The target was a DUF2007 domain-containing protein from Clostridia, or possibly one domain of it: MNGMALLAVVYPPEDSIIEGVLQTAGIKVLKLRESIAPVEGIAIGPLAEIKIYVPEDQLQTARDILSWAQQ

The starting binder was a nanobody, numbered sequentially along its chain: QVQLVESGGGSVQAGGSLRLSCAASGSTSGIFIVGWFRQAPGKEREGVAALYKLTGRTYYADSVKGRFTVSLDNAKNTVYLQMNSLKPEDTALYYCAASEDITSGTFKPASYKYWGQGTQVTVSA

Backbone model:
């Protein structure tokens, strides 16, 4: 991930909640989930974890915002 | 620096209940996630339950869903694991864990920076 750093690896819906908090603070968020294609061609998304990335120069700021939001 | 101390383990017959406690002290305001893990002899440490402090949301391993409940008392900085309908296969050393972030996964031990000493749970048939 060019210029992006890994912030968290979480299950839904925690990914959407974190994204919302960070976007409200003006921090860009990229979410990645690995897809699993079953043998029969039916795409069933497992409870796969979602990787959440932010710009690397905002990683500590993102962590501070999430910590503050819990107060 | 965060210190975690588990308590509440013991011996119980199958079908019984136990409540584990995890008291947290030190610099706890930055903790993002708390989790419970367990390790049976000869097995790898596995995730049991997790709680995200931001939202209060909880997640469970399939093997314990409907039987175990994780909860948090923010005022006491204490996390609980209520274990009902216990089975012999629940016998293990139970650990409380916590971290400021999570970069390897919710139920990955490598994601957690702080660990307690563990409390033994033994379930007899």
């Amino acid at each position: 991930m060019n210029g992006m750093a890994l912030l968290a690896v979480v299950y839904p819906p925690e990914d959407s909640i974190i994204e919302g908090v960070l976007q409200t603070a003006g921090i860009k968020v990229l979410k990645l989930r690995e897809s699993i294609a079953p043998v029969e061609g039916i795409a069933i998304g497992p409870l796969a974890e979602i990787k959440i990335y932010v710009p690397e120069d905002q990683l500590q700021t993102a962590r501070d915002i999430l910590s503050w939001a819990q107060q | 620096q965060v210190q975690l101390v588990e308590s509440g383990g013991g011996s119980v017959q199958a079908g019984g209940s136990l409540r584990l406690s995890c008291a947290a002290s030190g610099s706890t305001s930055g903790i993002f996630i708390v989790g419970w893990f367990r390790q049976a002899p000869g097995k790898e440490r596995e995730g049991v339950a997790a709680l995200y402090k931001l939202t209060g949301r909880t997640y469970y391993a399939d093997s314990v869903k409907g039987r175990f409940t994780v909860s948090l008392d923010n005022a006491k900085n204490t996390v609980y694991l209520q274990m009902n309908s216990l089975k012999p296969e629940d016998t293990a050393l139970y650990y409380c864990a916590a971290s400021e972030d999570i970069t390897s996964g919710t139920f990955k031990p490598a994601s957690y920076k702080y660990w307690g000493q563990g409390t033994q749970v033994t379930v007899s048939a």

All structures and effects on binding were computed predictions, and none was measured.

The first mutant carried Tyr52→Lys + Leu54→Tyr in the binder's CDR2 loop. The starting design had no reliable placement on the target, so neither old residue had assignable contacts. For this variant, the predicted binding affinity declined. It could not be placed reliably either, and the effects of the two changes could not be separated.

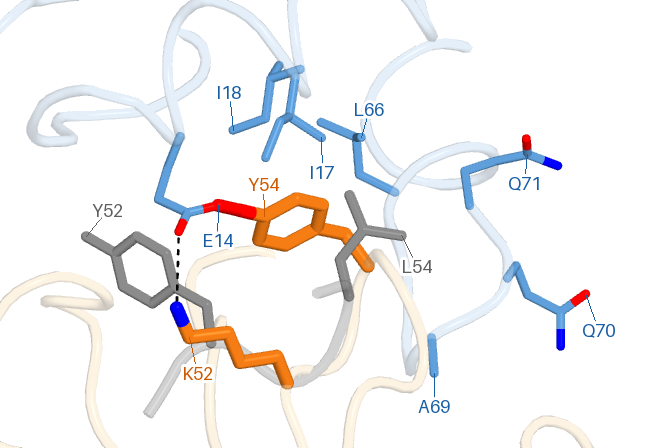
Tyr52→Lys + Leu54→Tyr is shown with old side chains in gray, new ones in orange and target residues, including Glu14, Ile17 and Gln70, in blue. These views use one predicted model apiece and draw its polar contacts as dashes; the description keeps to bonds found in a majority of the models.

The second mutant made the change Ile31→Val in CDR1, where the old contacts were likewise unknown. With valine in place, the target was predicted to be engaged worse than by the running best, still the starting design. The binding mode remained uncertain, leaving no structural account of why a side chain shorter by one carbon mattered.

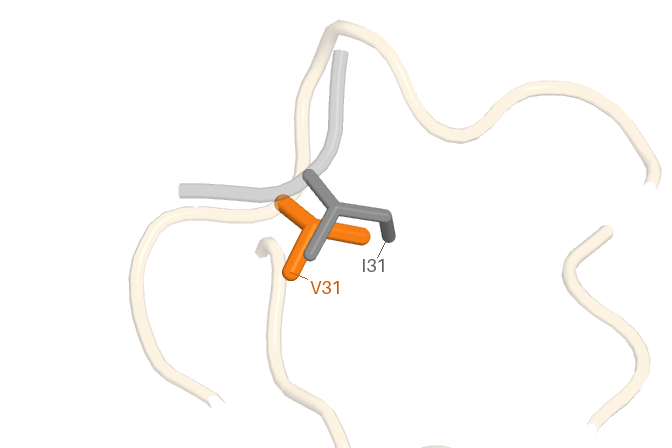
Ile31→Val is shown with no target residue near enough to draw.

The third mutant combined Arg57→Trp in CDR2 with Phe107→Val in CDR3, again replacing residues with no known partners. Carrying both, the nanobody was expected to be a weaker binder than the running best. No dependable complex emerged to show whether the lost charge, the altered bulk or something else was responsible.

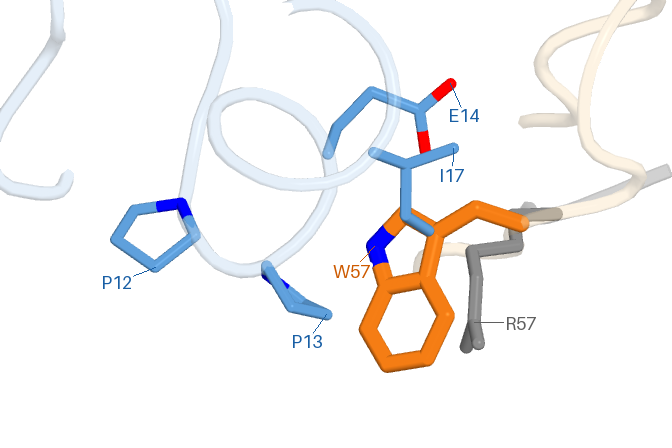
Arg57→Trp is shown with target Pro12, Pro13, Glu14 and Ile17.

The fourth mutant, Leu54→Phe, enlarged a CDR2 side chain whose contacts were undefined. For this variant, the computed affinity held about steady, and the change was not kept. The binder could now be placed, however, with Phe54 against target Ile17, Ala69 and Gln70. A nonpolar ring plausibly suited this helical surface, but a clearer pose did not amount to stronger predicted binding.

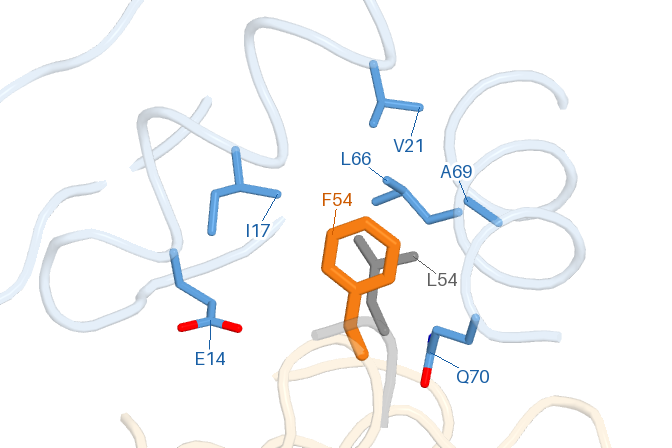
Leu54→Phe is shown with target residues including Ile17, Ala69 and Gln70.

The fifth mutant, Leu54→Thr, gave the same unplaced leucine a small polar replacement. With threonine in place, modelled engagement of the target was worse than for the running best. Its contacts could not be resolved. Since phenylalanine had been tolerated, the position may have needed more nonpolar surface than threonine offered.

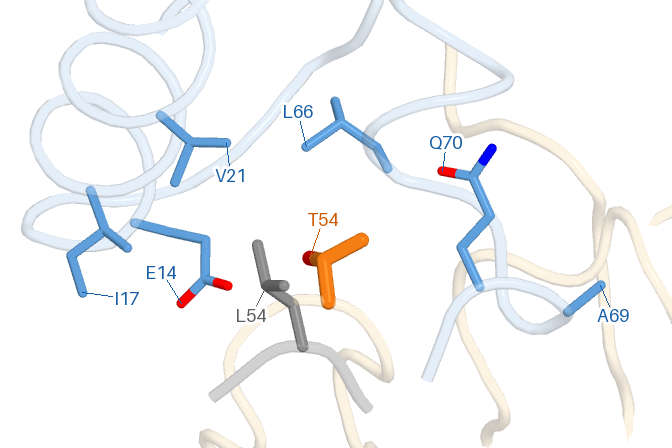
Leu54→Thr is shown with target residues including Ile17, Val21 and Leu66.

The sixth mutant made the change Lys53→Arg at the neighboring CDR2 position, where lysine had no established partner. Carrying arginine, the nanobody was predicted to be a stronger binder than the running best. It took up a defined pose in which Arg53 lay against target Gln70. Both side chains are positive, so the gain probably came from shape: arginine ends in a broad, flat guanidinium group that can pack against a glutamine. This mutant became the running best.

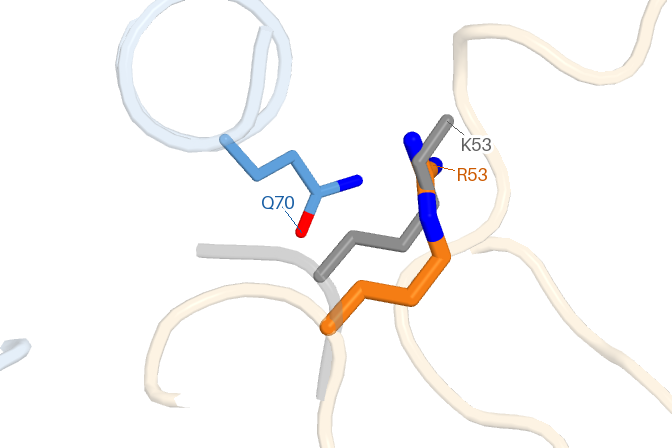
Lys53→Arg is shown with target Gln70.

The seventh mutant added Gly30→His + Thr106→Val. In CDR1, Gly30 had only grazed target Ser67 and Gln70. In CDR3, Thr106 had rested on target Tyr11 and hydrogen-bonded to target Glu49 through both backbone and side chain. For this variant, the predicted affinity improved greatly.

His30 packed against target Arg63 and Ser67 and hydrogen-bonded to target Asp64, whereas Val106 made no lasting contact. The whole binder also shifted. Its Ser29 gained a backbone hydrogen bond to target Gln70, and its Phe32 left target Ile18 and met Arg63 and Leu66. Binder Tyr52 lost a hydrogen bond to the backbone of target Tyr11, and binder Leu54 parted from target Ile17. A fuller grip on the target helix running through Arg63 and Gln70 probably outweighed these losses, although neither change was tested alone. Both were carried forward in the new running best.

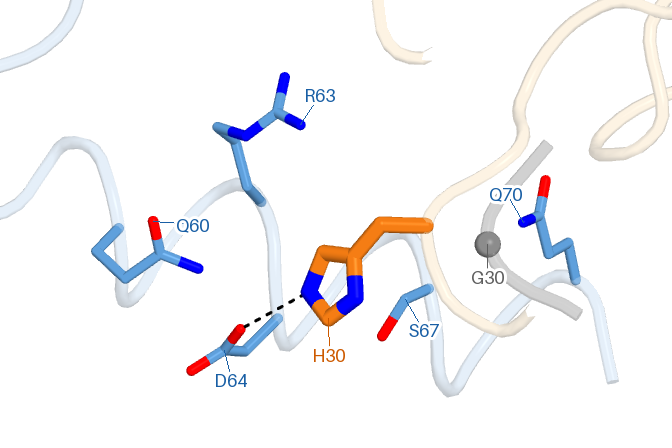
Gly30→His is shown with target Gln60, Arg63, Asp64, Ser67 and Gln70.

The eighth mutant, Tyr52→Arg, replaced a CDR2 ring that had packed against target Val10 and Glu14. With arginine in place, the target was predicted to be engaged far worse than by the running best. The binder no longer had a trustworthy pose. Although a positive charge might seem a natural partner for target Glu14, a flexible, charged chain apparently could not reproduce the fit of tyrosine.

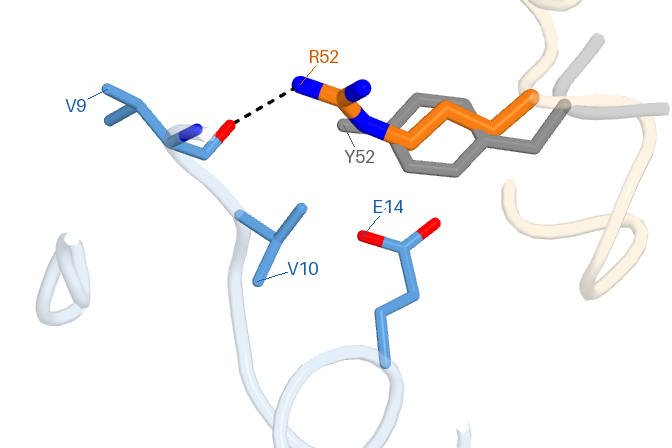
Tyr52→Arg is shown with target Val9, Val10 and Glu14.

The ninth mutant, Ile33→Thr, altered a CDR1 residue that had no persistent contact with the target. Carrying threonine, the nanobody was expected to be a much weaker binder than the running best. Thr33 made no such contact either, so the interface did not explain the result. One possibility was that isoleucine supported the binding loops through nonpolar packing within the nanobody.

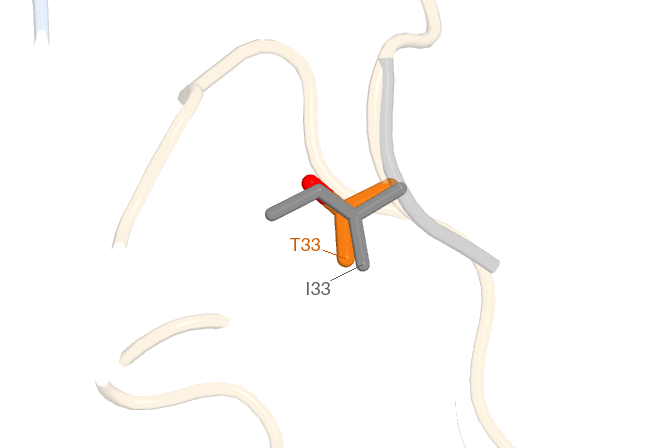
Ile33→Thr is shown with no target residue within drawing distance.

The tenth mutant carried Ile31→Phe + Ile102→Leu. The backbone of Ile31 had hydrogen-bonded to target Gln70, while Ile102 in CDR3 had packed against target Ala8 and paired backbone to backbone with target Val9. For this variant, the computed affinity declined sharply.

Both new residues kept those contacts, and the differences lay elsewhere. Binder Asn74 gained a hydrogen bond to the backbone of target Gln70, and binder Thr103 met target Leu6. However, binder Leu54 lost its backbone hydrogen bond to target Gln70, and binder Ser104 lost both its packing and its backbone pairing with target Val9. The new shapes may have nudged the loops out of alignment with the target's helix and strand, though neither change could be singled out.

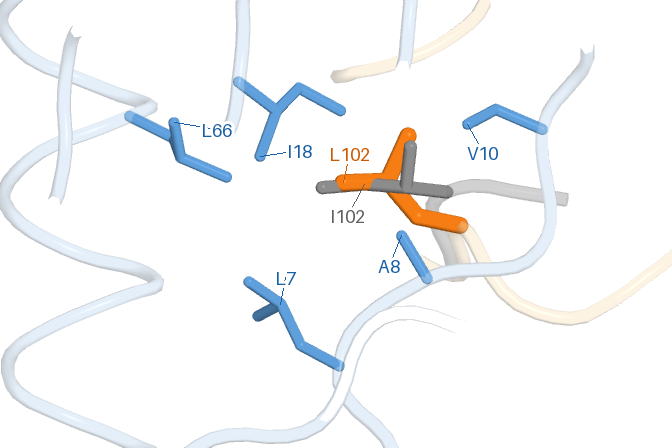
Ile102→Leu is shown with target Leu7, Ala8, Val10, Ile18 and Leu66.

The eleventh mutant repeated Ile31→Val, now in a design where the Ile31 backbone bonded to target Gln70. With valine in place, the target was predicted to be engaged about as well as by the running best. Val31 retained the bond, as was reasonable for a contact made by the main chain. The same change had lowered predicted binding in the starting design, so its effect seemed to depend on the surrounding sequence. It was not kept.

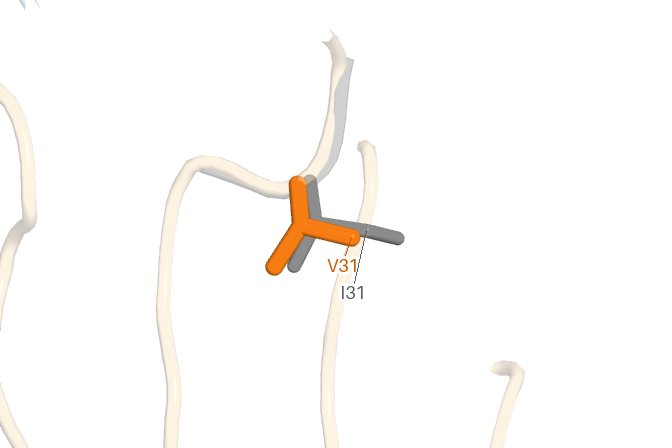
Ile31→Val is shown without target residues, none being close enough.

The twelfth mutant, Glu100→Lys, reversed the charge of a CDR3 residue whose backbone had hydrogen-bonded to target Arg63. Carrying lysine, the nanobody was modelled as a far weaker binder than the running best. That bond survived, but binder Ser104 no longer packed against target Val9. A positive side chain near target Arg63 probably replaced attraction with repulsion and may have disturbed the loop.

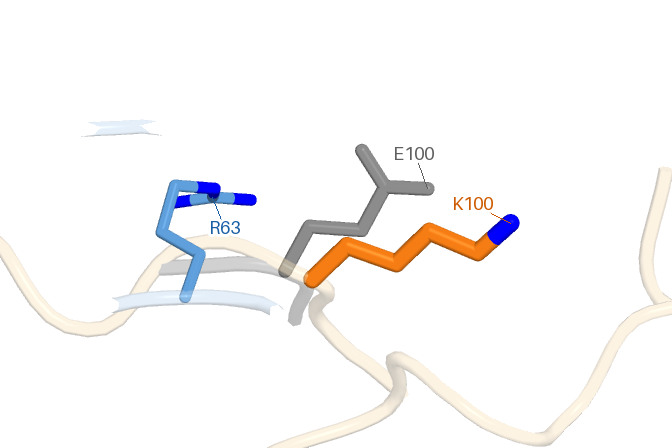
Glu100→Lys is shown with target Arg63.

The thirteenth mutant carried Ile31→Val + Tyr52→Arg. Ile31 had bonded through its backbone to target Gln70, and Tyr52 had lain against target Val10 and Glu14. For this variant, the predicted affinity fell steeply, and no reliable pose remained. The single mutants pointed to Tyr52→Arg as the likely cause, since it had behaved similarly alone while Ile31→Val had been about neutral in this background.

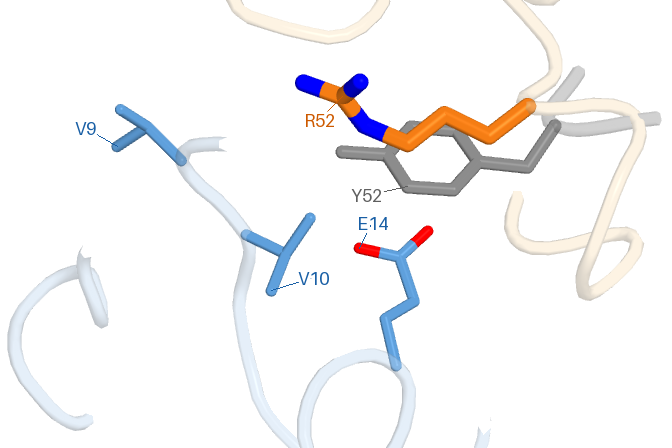
The Tyr52→Arg change of this pair is shown with target Val9, Val10 and Glu14.

The fourteenth mutant, Tyr52→Phe, removed only the hydroxyl from the ring that had touched target Val10 and Glu14. With phenylalanine in place, computed engagement of the target was far worse than for the running best. The binder's placement again became uncertain, suggesting that an aromatic ring alone was insufficient. Tyr52 had shown no hydrogen bond to the target in the running best, so the contacts left the hydroxyl's role unexplained. It may have suited the polar surroundings of target Glu14 or steadied the binder's own loops.

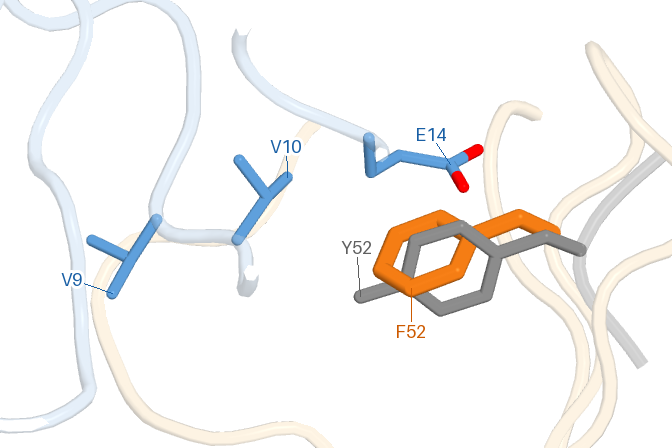
Tyr52→Phe is shown with target Val9, Val10 and Glu14.

The fifteenth mutant made the change Leu54→Tyr alone. Leu54 had packed against target Ala69 and Gln70 and hydrogen-bonded to the latter through its backbone. Carrying tyrosine, the nanobody was expected to be a much weaker binder than the running best. New contacts could not be assigned with confidence. Phenylalanine had been tolerated in the starting design, so the difficulty may have been burial of the hydroxyl, or too little room for a ring in the current pose.

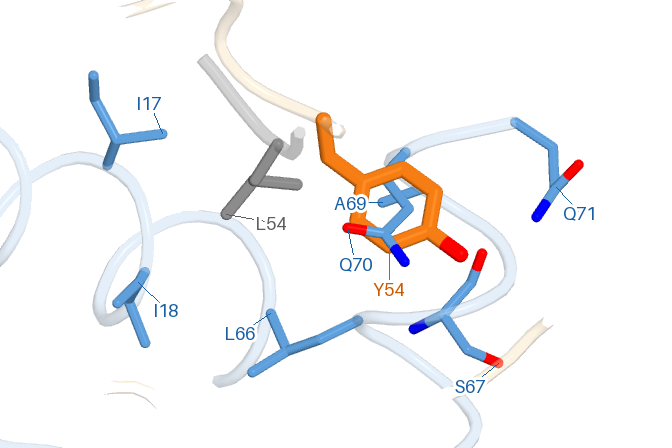
Leu54→Tyr is laid onto the earlier design's pose, with target residues including Ile17, Leu66, Ala69 and Gln70.

The sixteenth mutant carried Gly105→Ala + Ala110→Glu, at CDR3 positions that had made no sustained contact with the target. For this variant, the predicted affinity held about steady. Neither new residue engaged the target consistently, which probably explained why the added methyl group and negative charge were tolerated together. The pair was not kept.

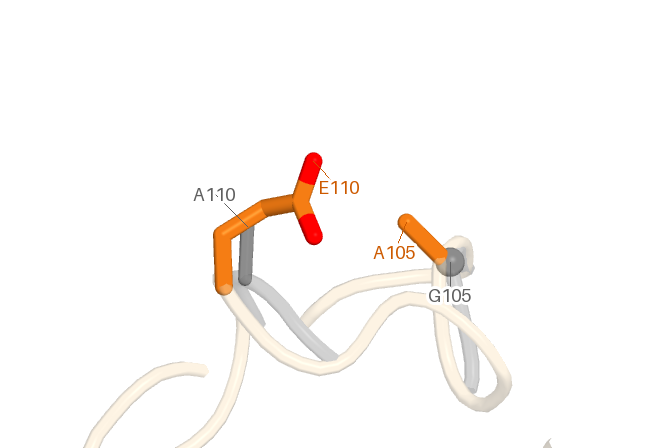
Gly105→Ala + Ala110→Glu is shown with no target residue close enough to appear.

The best design overall was the seventh mutant, carrying Gly30→His + Lys53→Arg + Thr106→Val, with a confidently modelled interface and far better predicted binding than the start: QVQLVESGGGSVQAGGSLRLSCAASGSTSHIFIVGWFRQAPGKEREGVAALYRLTGRTYYADSVKGRFTVSLDNAKNTVYLQMNSLKPEDTALYYCAASEDITSGVFKPASYKYWGQGTQVTVSA

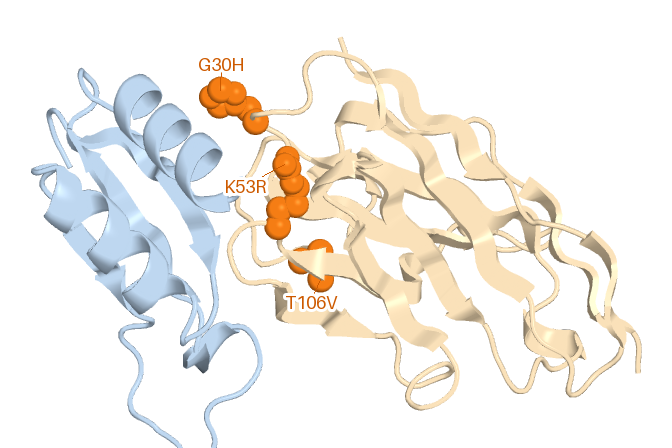
The whole final complex is shown with the target in pale blue, the binder in pale orange and the side chains that differ from the start as orange spheres.

The predictions favored a binder that held three parts of this target. Along the target helix from Arg63 to Gln70, they favored binder His30 for packing and a hydrogen bond to target Asp64, aromatic Phe32 against the helix face, arginine over lysine at binder position 53, and nonpolar Leu54. The backbones of binder Ser29, Ile31 and Leu54 bonded to target Gln70, and acidic binder Glu100 lay by target Arg63. Around target Glu14, the favored binder offered Tyr52 for packing, Thr55 for a hydrogen bond and Arg57 for a salt bridge. At the target strand containing Ala8 and Val9, it offered backbone pairing from branched, nonpolar Ile102 and small, polar Ser104, the latter also hydrogen-bonding to target Glu49.

In the binder, the predictions disfavored arginine or even phenylalanine at position 52, threonine or tyrosine at 54, lysine at 100, and the pair Ile31→Phe + Ile102→Leu. They also favored keeping nonpolar Ile33 over threonine, even though it had no lasting contact with the target.